User: The target is the ParE toxin of a type II toxin-antitoxin system, parDE, from Actinomycetes: MYDVTTDQQAHAQLDALPAEALGYLAEARAVLEVAPWNGEPINTGYPDAPVRTLLFGAHGEGMVVYLILEDRRQVDLLKILWLS

The starting binder is a nanobody: EVQLVESGGGLVQPGGSLRLSCAASGRTDNIFNKAWYRQAPGKGRELVAGILINGLLIYADSVKGRFTISRDNAKNTLYLQMNSLRPEDTAVYYCVALSYEFRGGDEHNIWVDVYWGQGTLVTVSS

In silico complex, binder last:
Amino acid sequence: MYDVTTDQQAHAQLDALPAEALGYLAEARAVLEVAPWNGEPINTGYPDAPVRTLLFGAHGEGMVVYLILEDRRQVDLLKILWLS
Amino acid sequence: EVQLVESGGGLVQPGGSLRLSCAASGRTDNIFNKAWYRQAPGKGRELVAGILINGLLIYADSVKGRFTISRDNAKNTLYLQMNSLRPEDTAVYYCVALSYEFRGGDEHNIWVDVYWGQGTLVTVSS
């Protein structure tokens, strides 16, 4: 399993999430702990890029941008966006 | 910098159709997510449909089977075909684009910007 951490740049975004979004984010973290490479690469010209995106929320209202540090079995959340 | 301009809104009867367009200009090569959002009077914004740069399509349950998102990358234009319109689809529809930039070549130092259009009004009324 991967250790999921939150980079300092995402702390304010995490703190600003409504309770509904936090529940969906918890589901997304569970996915990242098991299969972080299933997210979409941020750049189609670099399909194996370790910077990836995963949608969350009942209608895809949320997006987490994260970095996979495979050598450490770690996923670092870089940006957390909630569009409502 | 990205500029988004929506068009195609208007007044239509229930059961009717409209096609929304969103023309993007400026720097578009670093856009990784495009979407349509809407905001009904007195309500918050909600996602209607989205398209990722790899072509993955996402729809709100309320519009599945009735709305179709598409893009023309040569024209930098995002479309929303709206069929079987209902009064509850009445809203201001917004085009949204997400962009990224790596600062200094460091993958941990990524900047994500959100660009919104000014919106186009869709009214579904008999």

Where do they meet?

Model: The binder covers a largely hydrophobic face of the target's strands, including Leu55, Met63, Leu67 and Leu78. Around it lie the target's loop from Glu40 to Thr44, its acidic Asp7 and Asp76, and Leu83 near its C terminus. All three binder CDRs take part, along with some framework. Numbering is sequential along each chain and follows no antibody scheme. Every structure and binding effect here is computed rather than measured.

User: In the first round, would His108Arg leave the binder holding the target any differently from the start?

Model: No, predicted binding is essentially the same, so the starting design stays. In CDR3, His108 rests against target Leu67 and makes a backbone hydrogen bond to Gln9. Arginine keeps Leu67, reaches Leu69 and forms a salt bridge with Asp76, but gives up the Gln9 bond. The gains and the loss may cancel.

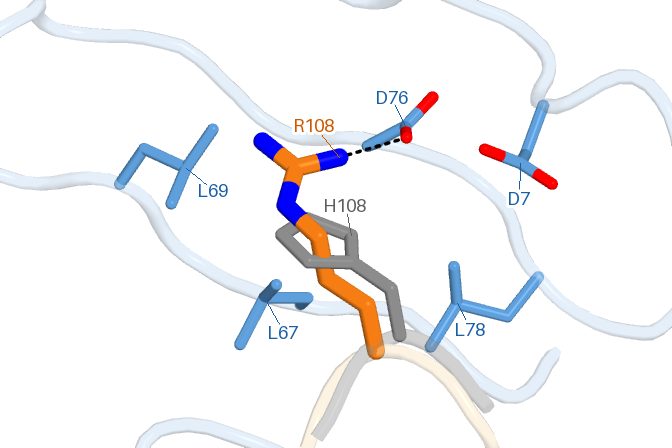
His108Arg beside target Leu67, Leu69 and Asp76, with the old side chain gray, the new one orange and target residues blue. Only one of the repeated predictions is pictured each time, with dashes for its possible hydrogen bonds; the text goes by what most predictions agree on, which may be fewer bonds.

User: True or false: the Leu52Phe variant binds less tightly than the start.

Model: False; it is predicted to bind far more tightly and becomes the best design so far. Leu52 in CDR2 lies against target Glu40, while phenylalanine also reaches Leu55 and Met63, probably covering more of the hydrophobic face. Elsewhere, binder Tyr37 and Leu47 gain hydrogen bonds to the target backbone at Gly60 and His59, binder Arg45 meets Ser84, and binder Tyr100 loses its hydrogen bond to Asn43.

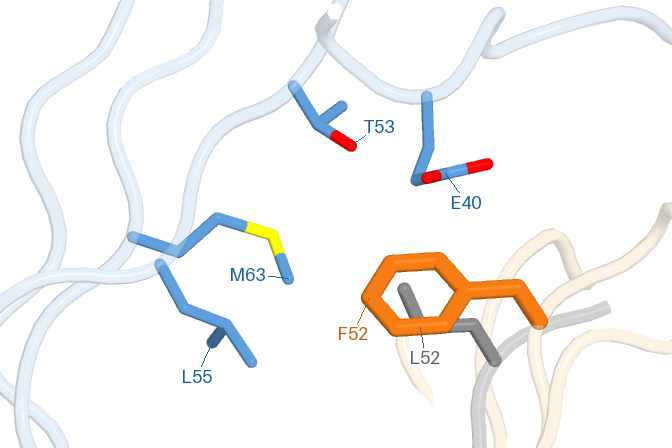
Leu52Phe with target Glu40, Thr53, Leu55 and Met63.

User: Where does Ile53Ser land relative to that design?

Model: Far below it in predicted binding. Ile53 in CDR2 sits against target Thr44, whereas serine only grazes the stretch from Ile42 to Thr44. The small polar side chain seems unable to replace that packing, even though binder Tyr100 regains its bond to Asn43.

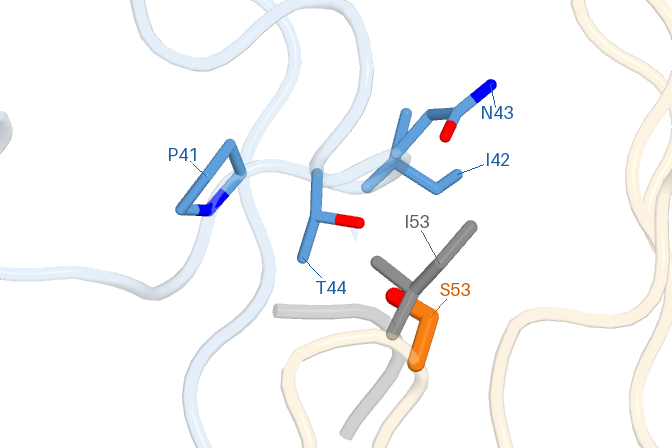
Ile53Ser beside target Pro41 through Thr44.

User: Which way does affinity move with Tyr100Asn?

Model: Downward, in the prediction, so tyrosine stays. Both side chains at this CDR3 position touch target Ile42, so the contacts alone don't explain the drop. An aromatic ring may cover isoleucine better than a small amide does.

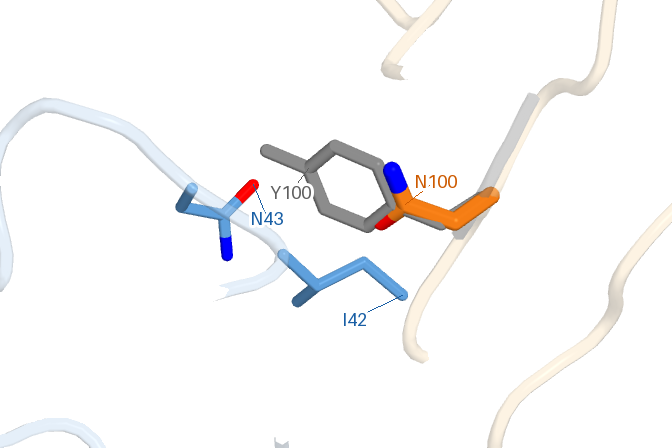
Tyr100Asn with target Ile42 and Asn43.

User: Would Phe32Tyr make any difference to binding?

Model: Yes, modelled binding is far weaker. Phe32 in CDR1 nestles among target Ile42, Thr53 and Met63. The variant has no reliable predicted structure, so its contacts are unknown. One possibility is that this mostly nonpolar spot has neither room nor a partner for the added hydroxyl.

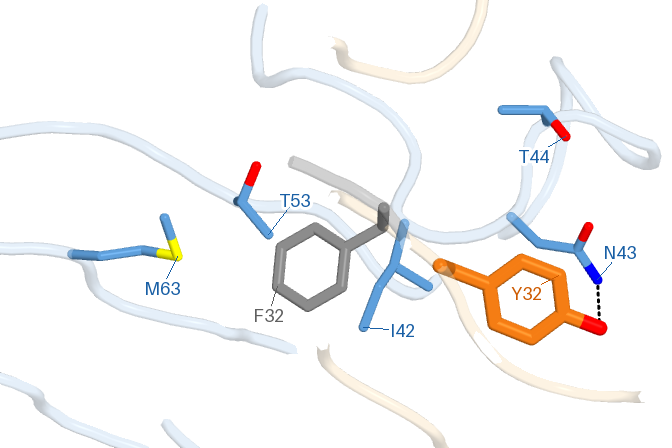
Phe32Tyr with target Ile42, Thr53 and Met63.

User: True or false: Phe32Tyr together with Asn54Lys binds less tightly than the best design so far.

Model: True, and by a large predicted margin. Asn54 in CDR2 hydrogen-bonds to target Glu40 and touches Thr44. Lysine could in principle pair with that glutamate, but neither new residue can be placed with confidence. Since Phe32Tyr is already very costly alone, this round says little about lysine.

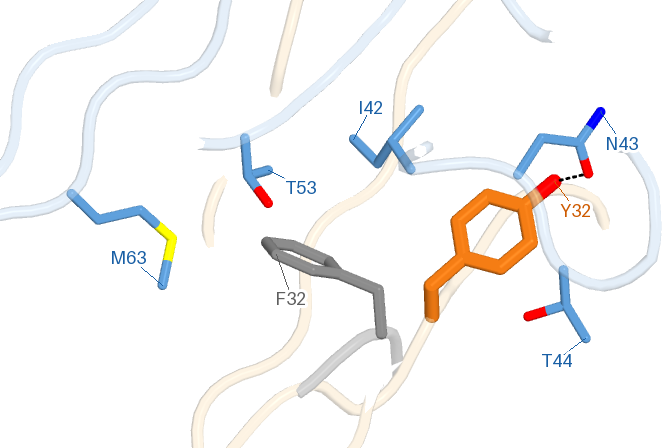
Phe32Tyr in the paired variant, near target Ile42, Thr53 and Met63.

User: Where does Phe32Trp rank?

Model: Far below the best design so far in computed binding. Again the model is too uncertain to show what replaces phenylalanine's contacts with target Ile42, Thr53 and Met63. Both larger aromatics fare badly, which suggests limited space.

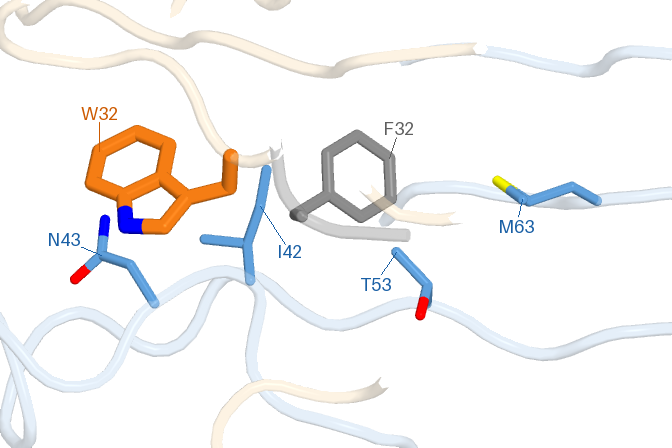
Phe32Trp among target Ile42, Asn43, Thr53 and Met63.

User: In which direction do Phe32Met and Asn54Ser together move affinity?

Model: Predicted affinity falls, and neither is kept. Methionine retains target Ile42 and Thr53 but loses Met63, while serine keeps the Glu40 hydrogen bond but loses Thr44. Binder Asn33 picks up Met63, and binder Glu107 and His108 let go of Leu67 and Leu69, respectively. Thinner packing is a plausible cause, though the blame can't be assigned to either substitution.

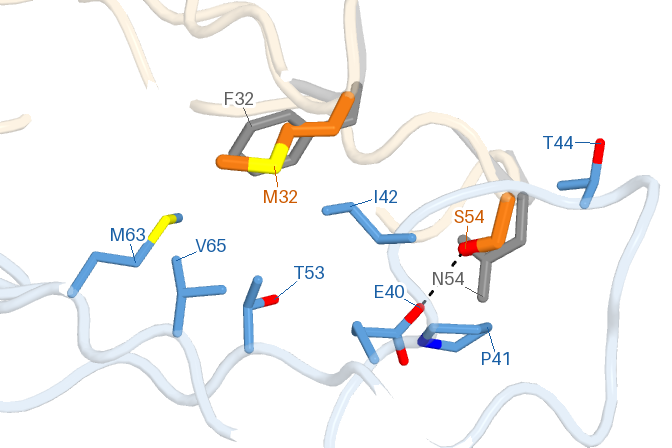
Phe32Met and Asn54Ser with target Glu40, Ile42, Thr44, Thr53 and Met63.

User: Would Asn54Thr plus His108Arg change how well it binds?

Model: Yes, it is predicted to bind more strongly, and both are carried forward. Threonine preserves the hydrogen bond to target Glu40 and leans on Pro41 instead of Thr44.

In the best design going into this round, His108 touches target Leu67 and Leu69 and hydrogen-bonds to Asp76. Arginine forms salt bridges with Asp7 and Asp76, trades Leu69 for Leu78 and keeps the backbone bond to Gln9, although it nears the target's positive Arg72. The charge pairing looks favorable, but His108Arg alone is neutral in the starting design and Asn54Thr is never tried alone, so the credit belongs to the pair.

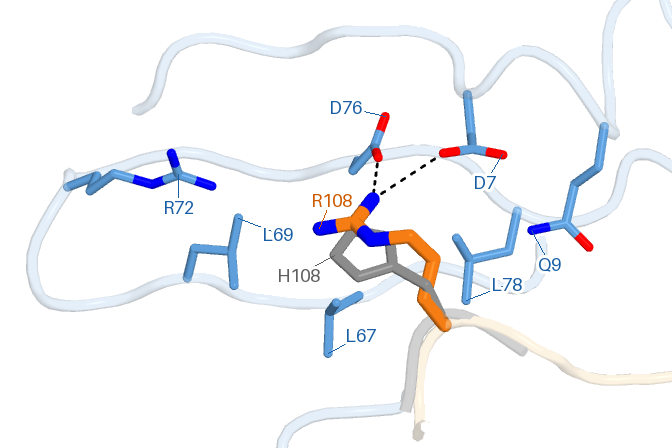
His108Arg with target Asp7, Gln9, Leu67, Arg72, Asp76 and Leu78.

User: True or false: adding Phe52Asn and Arg108Ser loosens binding.

Model: True; the predicted loss is large. Asn52 hydrogen-bonds to target Glu40 but no longer reaches Leu55 or Met63. Ser108 merely brushes Gln9, giving up the salt bridges and the leucine contacts. Binder Phe102 also comes away from target Ile42. This round alone can't apportion the loss.

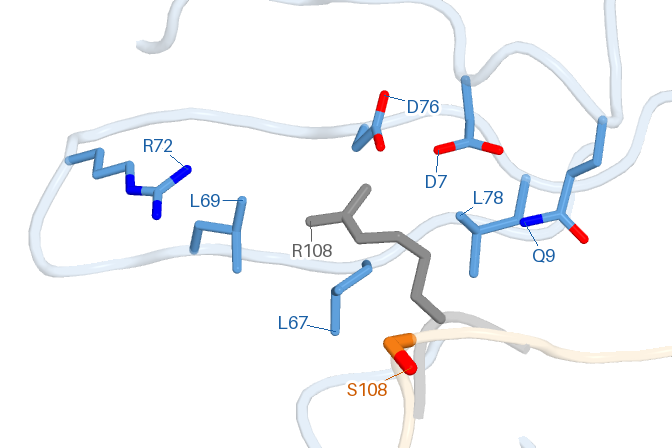
Arg108Ser with target Asp7, Gln9, Leu67 and Asp76.

User: Where does Phe52Asn land by itself?

Model: Below the best design so far, by prediction. Asparagine again bonds to target Glu40 while losing Leu55 and Met63, and binder Phe102 again leaves Ile42. A hydrogen bond apparently can't make up for the ring's hydrophobic packing. The drop is smaller than for the pair, suggesting that Arg108Ser carries its own cost.

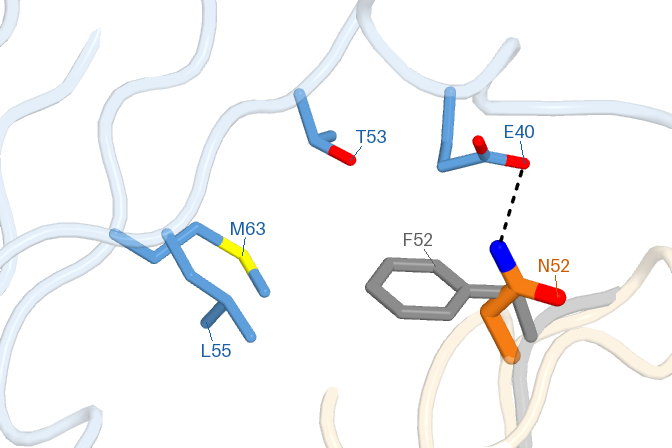
Phe52Asn beside target Glu40, Leu55 and Met63.

User: Which way does Tyr100Ile take affinity?

Model: Sharply downward in the model. Tyr100 now lies against target Ile42 and Asn43, and isoleucine keeps only Ile42. A new contact between binder Ile110 and target Val65 doesn't compensate. With both a polar and a hydrophobic replacement falling short, tyrosine's size and shape are probably what matter.

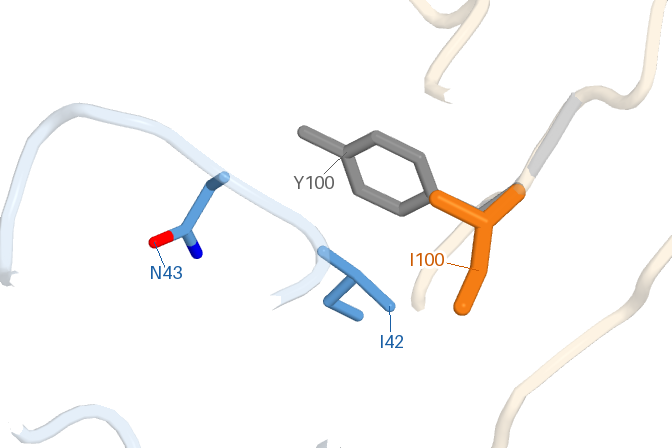
Tyr100Ile beside target Ile42 and Asn43.

User: Would Val114Thr bind any differently?

Model: No, predicted binding is about equal, and valine stays. Either residue at this CDR3 position rests on target Leu83. Threonine has nearly valine's shape, which may be why its hydroxyl is tolerated.

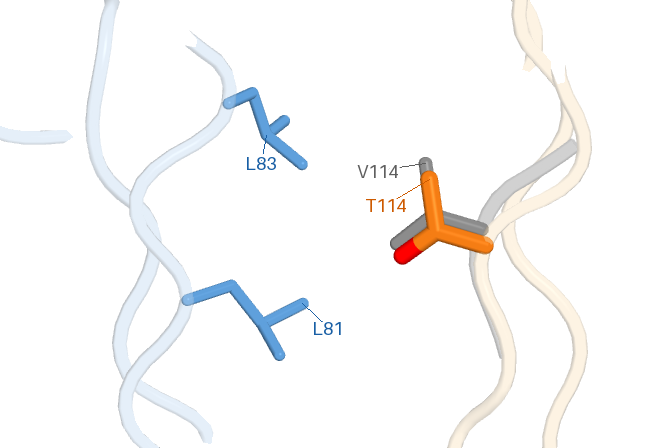
Val114Thr with target Leu81 and Leu83.

User: True or false: Asn33Phe binds less tightly than the best design so far.

Model: False; it is predicted to bind more tightly and is carried forward. Asn33 in CDR1 scarcely reaches target Met63, whereas phenylalanine settles against both Leu55 and Met63. Binder Phe52 gives up its own Met63 contact, but a ring in place of an amide likely suits this nonpolar patch better overall.

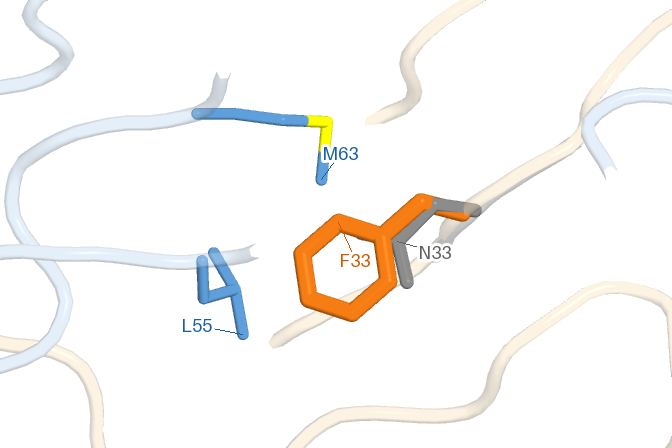
Asn33Phe with target Leu55 and Met63.

User: Where does Glu107Pro stand against that design?

Model: On par in predicted binding, so it isn't adopted. Glu107 in CDR3 touches target Pro50, and proline touches Leu67 instead. The exchange looks even, and the negative charge seems dispensable.

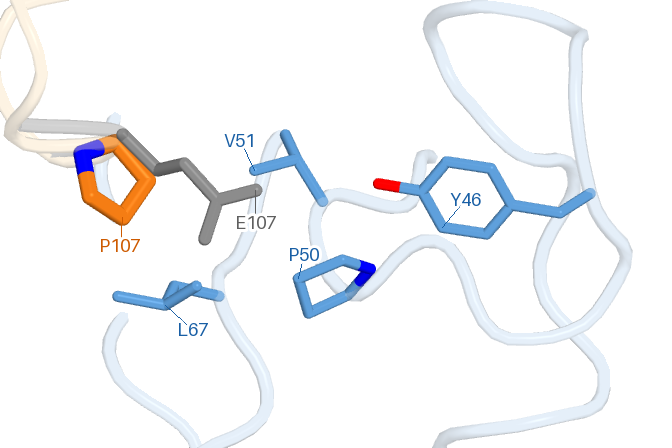
Glu107Pro near target Tyr46, Pro50, Val51 and Leu67.

User: With Phe33 in place, which way does Val114Thr move affinity?

Model: Predicted affinity stays put, and valine again remains. This time threonine only skims target Leu81 and Leu83, where valine sits against Leu83. Binder Leu98 gains contact with both leucines, perhaps making up the difference.

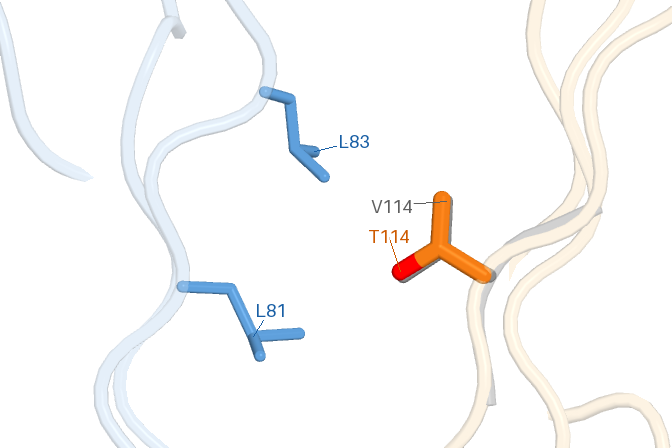
Val114Thr beside target Leu81 and Leu83.

User: Would Phe33Ile alter binding?

Model: Yes, it is expected to weaken it, so phenylalanine stays. Isoleucine holds on to target Met63 but loses Leu55, while binder Phe52 gains Thr53. Being hydrophobic seems insufficient here without the reach to span Leu55 and Met63.

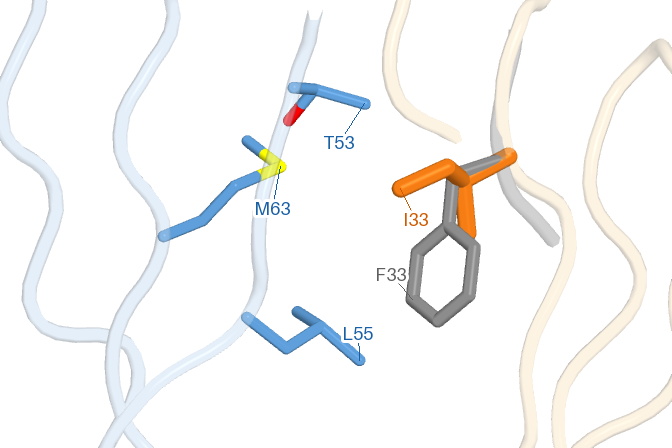
Phe33Ile with target Thr53, Leu55 and Met63.

User: Which design is best overall?

Model: The one carrying Asn33Phe, Leu52Phe, Asn54Thr and His108Arg. It is predicted to bind far better than the start, and its interface is modelled with confidence.

Its sequence is: EVQLVESGGGLVQPGGSLRLSCAASGRTDNIFFKAWYRQAPGKGRELVAGIFITGLLIYADSVKGRFTISRDNAKNTLYLQMNSLRPEDTAVYYCVALSYEFRGGDERNIWVDVYWGQGTLVTVSS

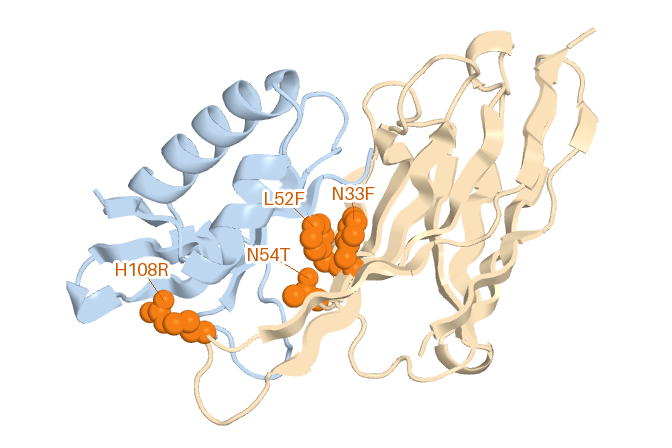
The final complex, with the target pale blue, the binder pale orange and the side chains that differ from the start as orange spheres.

User: What does this target want from a binder?

Model: The predictions favor phenylalanine at binder positions 32, 33 and 52, together covering the target's patch around Ile42, Thr53, Leu55 and Met63. Along the neighboring target loop, they favor the nonpolar bulk of binder Ile53 and the ring of Tyr100. They also favor binder Thr54 and Arg108 as a pair, the former hydrogen-bonding to target Glu40 and the latter bridging Asp7 and Asp76. Binder positions 107 and 114 are more forgiving, accepting proline and threonine, respectively.

They argue against tyrosine or tryptophan at 32, small polar residues at 52, 53 and 100, isoleucine in place of the rings at 33 and 100, and probably serine at 108. On this surface, well-fitted hydrophobic packing appears to be worth more than a hydrogen bond gained at its expense.